# Designing a minibinder against a polyketide cyclase

The binder covers an exposed β-strand of a polyketide cyclase, together with the neighbouring helical surface and nearby loops. The site offers backbone groups for strand pairing, a small hydrophobic patch, and several polar or charged side chains.

Target sequence: MTTYSQPAIIWPEKYTPGETDNYASNEVIIKDLSVLDVWEYLIDTKAWPTYYNNAENIVVGDGSQTKLAANATFVFDTFGFHVSSKVEEFELSNDGNLARLAWSGTFGEGDEFSDVYHAWLIENLPNNRVRILTEESQIGKLPQQLAQTLPNPMINGHQAWLVGLANSAKNKTSY

Starting binder, 67 residues: MSVSLSVDGSRFRLRVDNTQISRQFLDDPQPKESLPLRGPRGLRIRFDAEFDDDGRISRYRLRFRRR

Folding the sequences together gives this model.
């Protein structure tokens, strides 16, 4: 019997997985990488376009800096949508073994208004491995259409995001 | 409830209704891995996998429970 309980993303009730219009859960595990290595490449949005081609035109706050922080706002284009976002969770544990980033976002107008929550969890594992989890839950008519699309663009796009993030962090790619 | 699973190399994809799940081991997976997953409406899922010498999933088992 193990007492270890794997950390999970903390969901506001509104975005409860399984209760929204579109939801994806993506994870990679990779050796010889740590939470702190990954965190650097995740929180600096300048890095995103260098390893994930579905994030462009990123502006944090007034545009004077590129790093996310607690309560920061930012906008970016992804999958053809212009998303207005706010950081809702931004935490690195005291021992550096767990990190969390989450943002709420909106896109579209009127009948096509959509509302999303996108969260990340990075955890150091035994044997010099790191777990990188990202999940997104979406509400709206456009998310309903995305959920019916085969292949689902979010599950594949976010897998590419994770692979790009992990490889850039491992290779210490310049950005 | 509809369920579909596909396995490709060290990656698996699982759909349970509108819940899309993807997991992948990028380097040197252990010979056996066990992953807890969360499905819709509190459904607990456990994915157990064995890997061959090339790091590909060679055997797997999927278990479902409600809690």
């Amino acid at each position: 019997m193990t007492t270890y309980s794997q950390p999970a993303i903390i969901w506001p009730e509104k975005y409860t997985p399984g209760e929204t219009d579109n939801y994806a859960s993506n994870e990679v595990i990779i050796k010889d990488l740590s939470v702190l290595d990954v965190w650097e490449y995740l929180i600096d949005t300048k890095a995103w376009p260098t390893y994930y081609n579905n994030a462009e035109n990123i502006v944090v706050g007034d545009g004077s800096q590129t790093k996310l922080a607690a309560n920061a706002t930012f906008v970016f284009d992804t999958f053809g949508f212009h998303v207005s976002s706010k950081v809702e969770e931004f935490e690195l544990s005291n021992d550096g073994n767990l990190a969390r980033l989450a943002w709420s976002g909106t896109f579209g107008e009127g009948d096509e208004f959509s509302d999303v929550y996108h969260a990340w969890l990075i955890e150091n594992l035994p044997n010099n491995r790191v777990r990188i989890l990202t999940e997104e839950s979406q509400i709206g008519k456009l998310p309903q259409q995305l959920a019916q699309t085969l292949p689902n663009p979010m599950i594949n796009g976010h897998q590419a995001w994770l692979v790009g993030l992990a490889n850039s962090a491992k290779n210490k790619t310049s950005y | 409830m509809s369920v579909s699973l596909s396995v490709d190399g060290s990656r698996f994809r699982l759909r349970v209704d509108n819940t899309q799940i993807s997991r992948q081991f990028l380097d040197d997976p252990q010979p056996k891995e066990s992953l807890p997953l969360r499905g819709p409406r509190g459904l607990r899922i456990r994915f157990d996998a064995e890997f061959d010498d090339d790091g590909r999933i060679s055997r797997y088992r999927l278990r479902f429970r409600r809690r």

Every binding outcome here comes from scoring the interface of a predicted structure, so structures and outcomes alike are computed rather than measured.

At the start, binder residues Q20, S22 and Q24 in strand 3, and L26 just beyond it, pair with the target backbone from Y23 to I29. Each variant makes one change to the baseline, the best design so far.

## 1. Q20E

Q20E, in strand 3, gives a predicted gain and becomes the baseline. Like glutamine, glutamate pairs with the backbone of target Y23 and S25 and rests against A24, N152 and I155. Elsewhere, binder Q30 gains a hydrogen bond to target N127. The unchanged local contacts do not explain the gain.

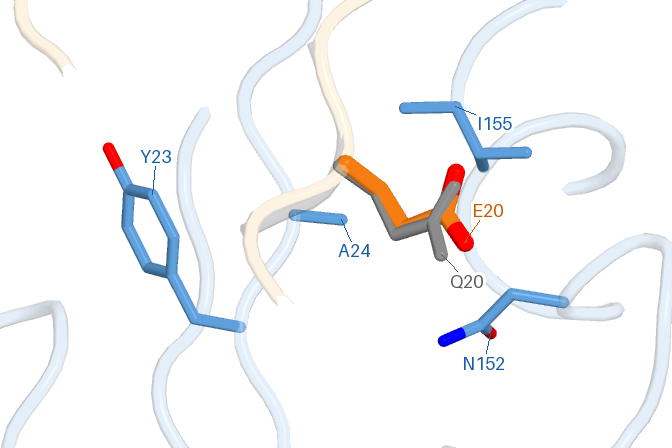
Q20E, with the old side chain gray, the new one orange, and target Y23, A24, N152 and I155 blue. These views use one predicted model apiece and draw its polar contacts as dashes; the description keeps to bonds found in a majority of the models.

## 2. I21T

With I21T, in strand 3, predicted affinity falls sharply. Isoleucine only grazes target S25 and I155, whereas threonine sits against S25, and binder Q30 loses its bond to target N127. Contacts explain little here; the larger hydrophobic side chain may support the binder's own fold.

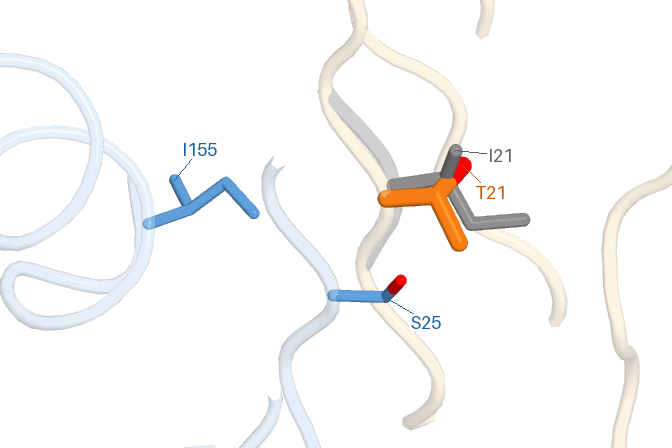
I21T beside target S25 and I155.

## 3. E20H

E20H is predicted to bind more weakly. Histidine keeps glutamate's contacts and adds hydrogen bonds to target N152 and the backbone of A147, but binder L26 loses touch with target V163. Extra hydrogen bonds need not improve an interface as a whole.

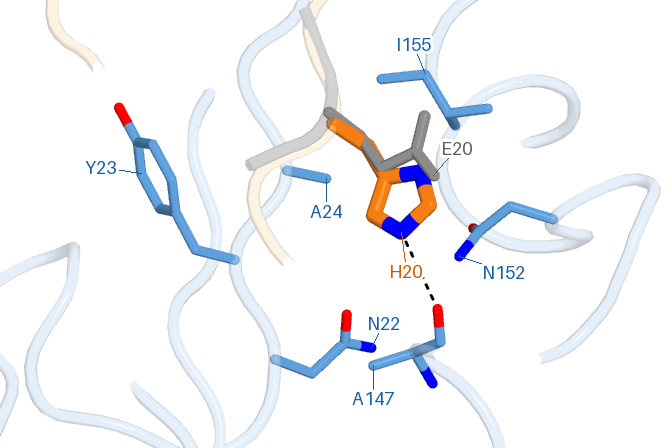
E20H among target Y23, A24, A147, N152 and I155.

## 4. Q24N

Q24N, in strand 3, brings a large predicted loss. Backbone pairing with target E27 and I29 survives, but the hydrogen bond to target Q159 goes, probably because asparagine is a methylene shorter. Binder R11 also loses its bond to target N156, and binder L26 its contact with target V163, although binder D27 now touches target K31.

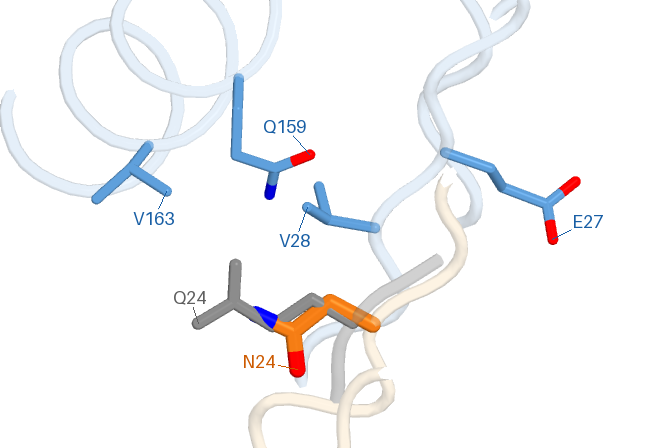
Q24N with target E27, V28, Q159 and V163.

## 5. E20N

E20N is predicted to be damaging. Asparagine retains glutamate's contacts and adds a hydrogen bond to the backbone of target Y23. Since glutamate outperforms glutamine, histidine and asparagine, its negative charge may help, though no salt bridge appears.

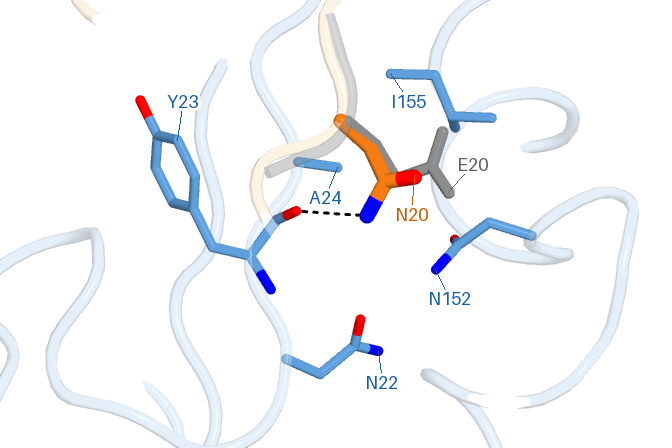
E20N near target N22, Y23, A24, N152 and I155.

## 6. R11I

Predicted affinity falls with R11I, in strand 2. Arginine hydrogen-bonds to target N156 and lies against Q159, while isoleucine makes no lasting contact. Reaching the target helix from here seems to take a long, polar side chain.

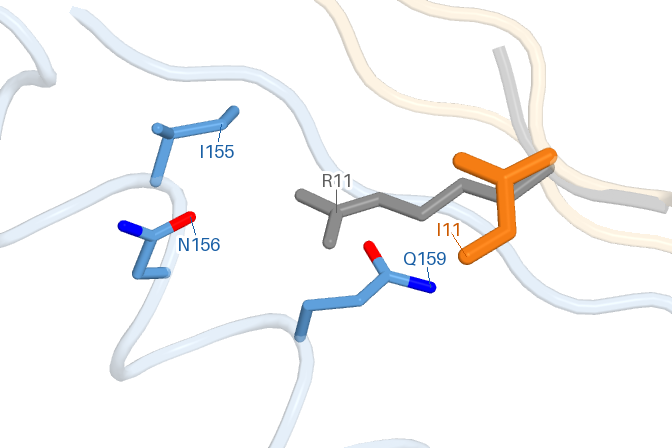
R11I with target I155, N156 and Q159.

## 7. L26I

L26I, in the loop after strand 3, is predicted to be severely damaging. Isoleucine still meets target V28 and I30 and pairs with I29, but no longer touches V163. A new contact between binder R13 and target I155 does not compensate. These side chains are isomers, so shape is the likely cause: leucine branches farther from the backbone and may fill the hydrophobic patch better.

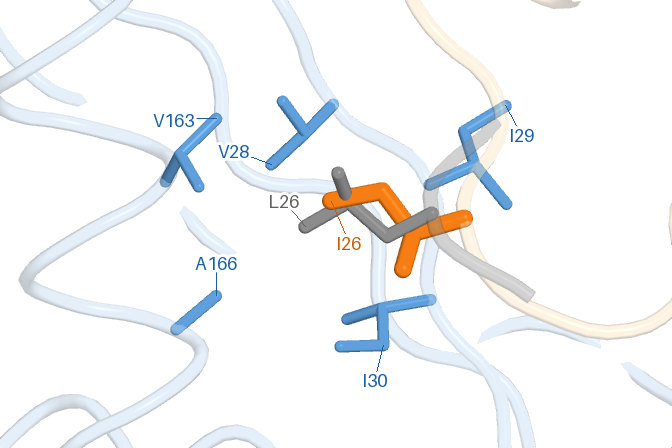
L26I amid target V28, I29, I30, V163 and A166.

## 8. E33Q

E33Q, in strand 4, is predicted to be tolerated, with no clear gain, and the baseline stays. Removing the charge removes the salt bridge to target R129, and binder Q30 loses its bond to target N127. A new backbone hydrogen bond between binder D28 and target R129 may offset these losses.

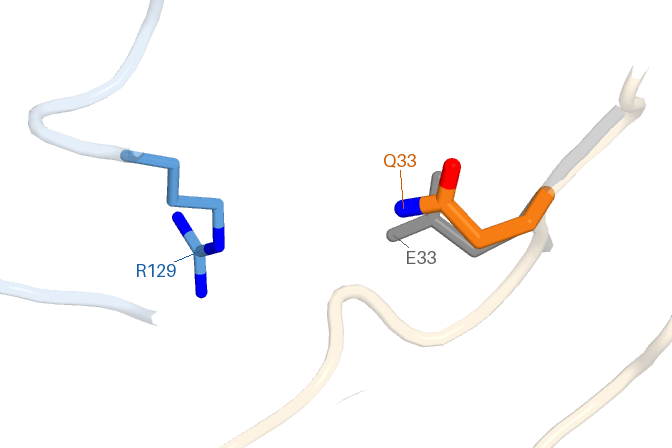
E33Q and target R129.

## 9. R23E

R23E, in strand 3, is predicted to bind far more weakly. Arginine hydrogen-bonds to the side chain and backbone of target S25 and forms a salt bridge with target E27. Glutamate holds none of these contacts, and the binder docks differently. Repulsion from target E27 plausibly contributes.

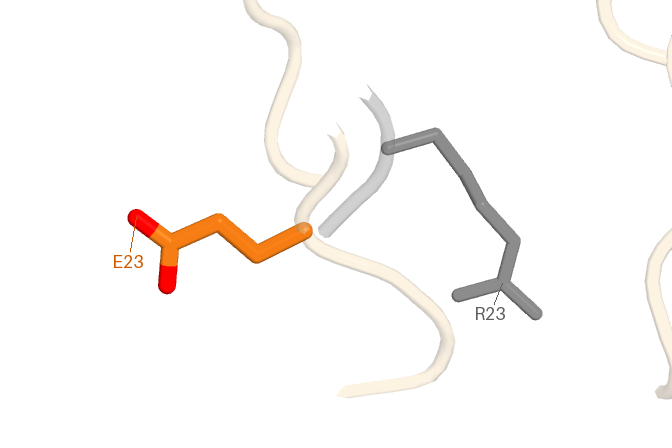
R23E, with the old binder laid onto the new pose and no target residue close enough to draw.

## 10. F25R

A large predicted loss follows F25R, in strand 3. Phenylalanine lies against target I29, which arginine only brushes. The binder shifts, its R11 losing the bond to target N156 and its E20 parting from target A24 and N152. An aromatic face probably suits the nonpolar I29 better than a flexible, charged chain does.

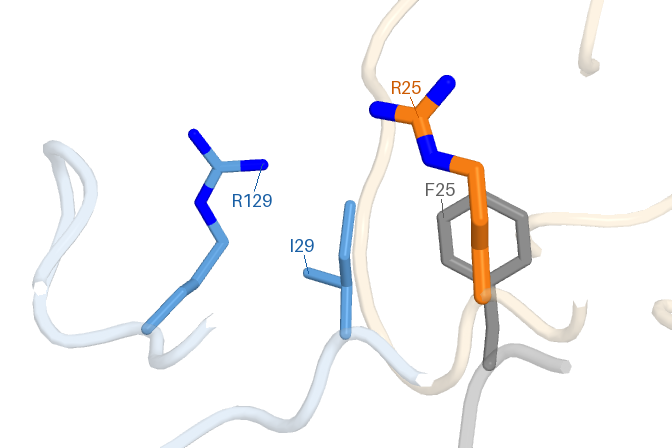
F25R beside target I29 and R129.

## 11. R13K

R13K, in strand 2, leaves predicted affinity about level and is not kept. Arginine skims target P151, I155 and N156, whereas lysine hydrogen-bonds to N156. That bond may be worth little more than the bonds to water it replaces.

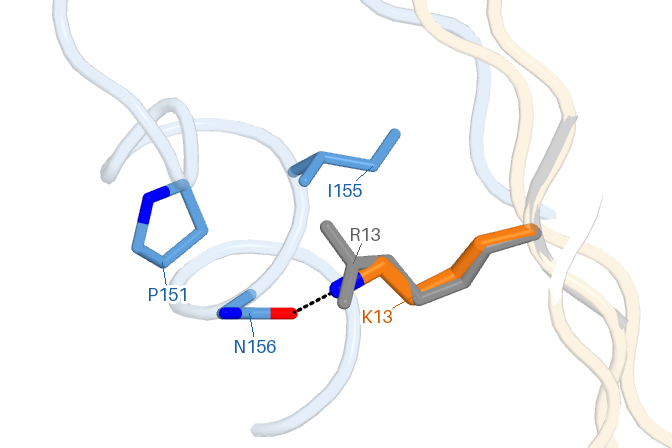
R13K near target P151, I155 and N156.

## 12. D27E

The binder loop change D27E is predicted to be neutral, so aspartate stays. Both acids touch target I30 and form a salt bridge with K170. Glutamate also leans against K170, and binder R23 settles against target S25, without evident benefit. Either length appears adequate for the charge pair.

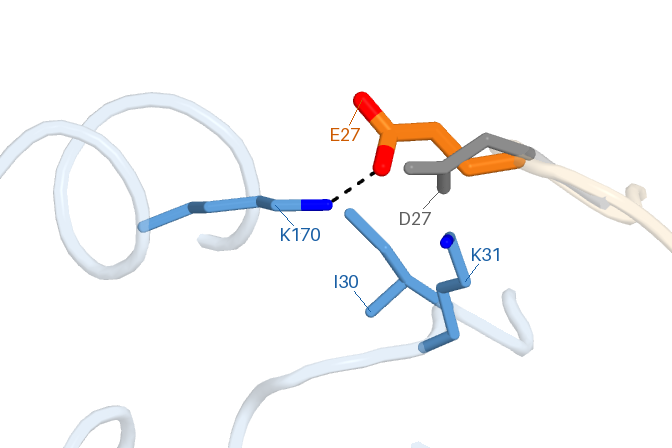
D27E with target I30, K31 and K170.

## 13. S22Y

S22Y, in strand 3, produces a predicted loss. Tyrosine preserves the pairing with target S25 and E27 and the contact with I155, but merely rests on target Q159, to which serine hydrogen-bonds. Binder R11 loses its hold on target N156 and Q159, and binder E20 unpairs from target Y23. The bulky ring likely crowds its neighbours.

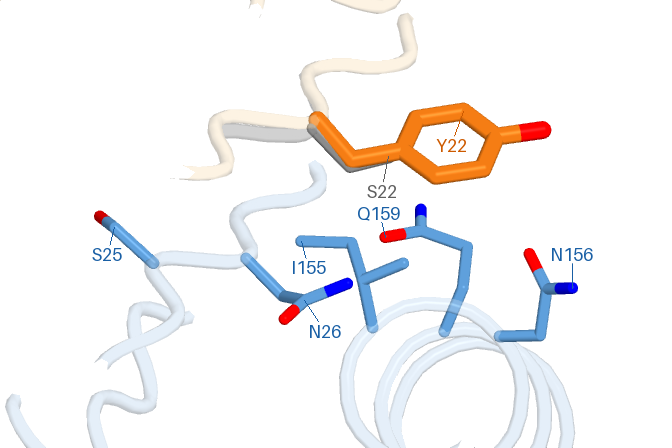
S22Y among target S25, N26, I155, N156 and Q159.

## 14. Q24H

Predicted affinity falls steeply with Q24H. Histidine maintains the backbone pairing but not the bond to target Q159. Again, binder R11 loses its bond to target N156, and binder L26 leaves target V163. Polarity alone seems insufficient without glutamine's reach and geometry.

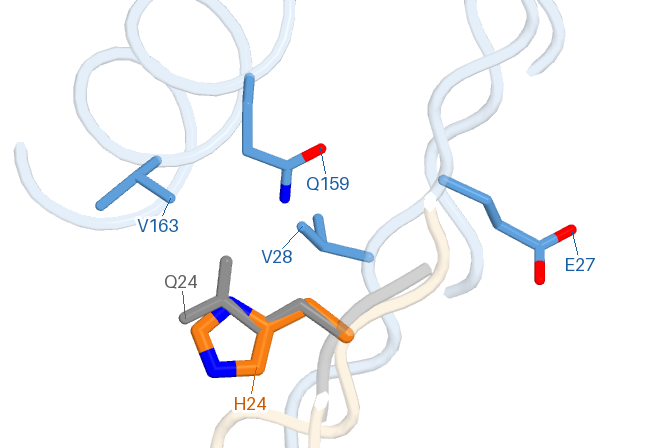
Q24H beside target E27, V28, Q159 and V163.

## 15. D28R

D28R, in the binder loop, makes little predicted difference and is not carried forward. Aspartate forms a salt bridge with target K31, while arginine finds no stable partner on the target. That bridge apparently contributes little.

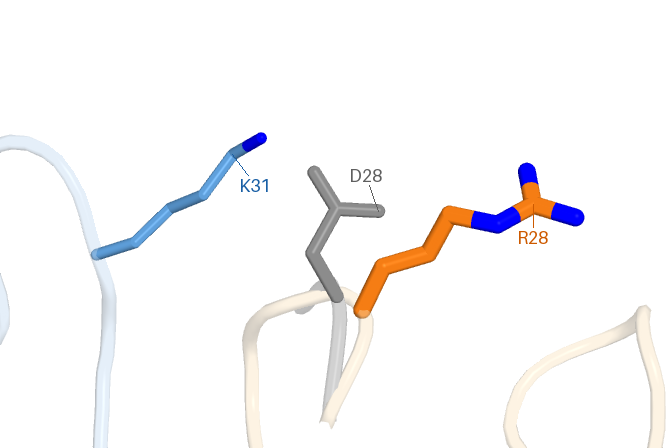
D28R and target K31.

## 16. E33D

E33D is predicted to be highly damaging. The shorter acid loses the salt bridge to target R129, and binder Q30 loses its bond to target N127. Yet the tolerated E33Q loses both too, so they cannot be the whole explanation. The difference may be that here binder L26 also leaves target V163, and no replacement bond to R129 forms.

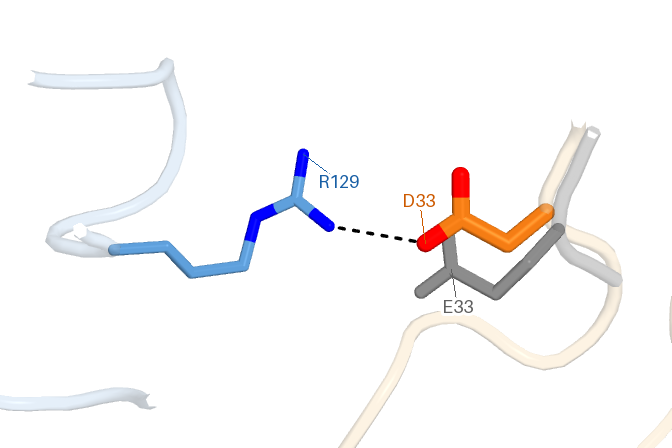
E33D and target R129.

## 17. Q24A

Q24A causes a large predicted loss. Alanine keeps the backbone pairing, but its methyl group cannot hydrogen-bond to target Q159. The effects on binder R11, L26 and D27 repeat those of Q24N. Together, asparagine, histidine and alanine suggest that glutamine's bond helps seat the binder against the helix.

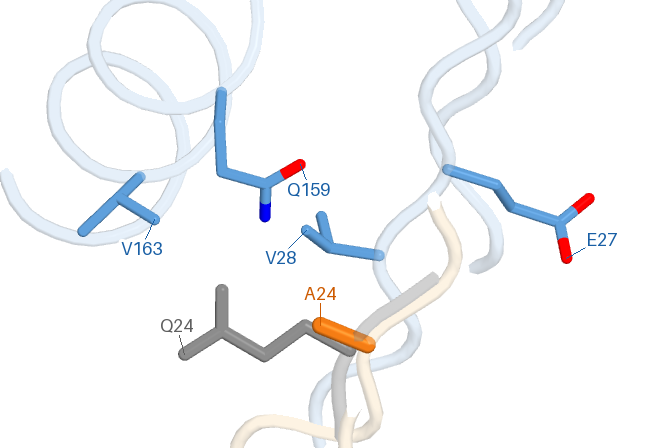
Q24A near target E27, V28, Q159 and V163.

## 18. F25W

F25W is predicted to bind more tightly and becomes the baseline. Like phenylalanine, tryptophan lies against target I29, and binder D27 now touches target K31 and hydrogen-bonds to its backbone. The larger ring may cover I29 better or help position the adjoining loop.

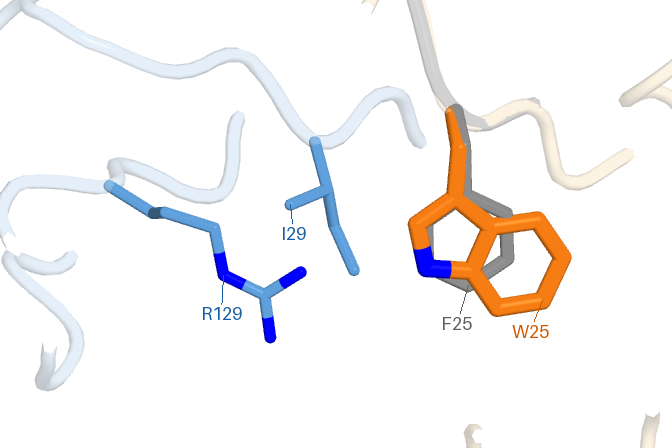
F25W beside target I29 and R129.

## The final design

The best design overall is Q20E+F25W, a large predicted gain over the start, and its interface is modelled with confidence.

Final sequence: MSVSLSVDGSRFRLRVDNTEISRQWLDDPQPKESLPLRGPRGLRIRFDAEFDDDGRISRYRLRFRRR

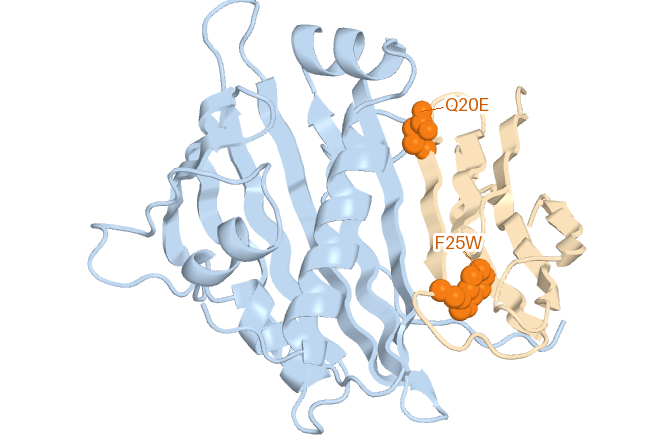
The final complex, with the target pale blue, the binder pale orange, and the Q20E+F25W side chains as orange spheres.

## What this target wants

The predictions favor a binder strand that pairs with target Y23 to I29 through binder positions 20, 22, 24 and 26. At these positions they prefer glutamate at 20, a small serine at 22 and glutamine at 24 to hydrogen-bond with target Q159, and leucine at 26 for the patch of target V28, I30 and V163.

In between, they favor hydrophobic isoleucine at 21, arginine at 23 opposite target E27, and a large aromatic at 25 over target I29. On the flanks, binder R11 reaches target N156, an acid at binder position 27 meets target K170, and position 33 accepts glutamate or glutamine. Binder positions 13 and 28 show some latitude.

The predictions argue against shortening 24 or 33, bulk at 22, a negative charge at 23, arginine at 25, and β-branching at 26.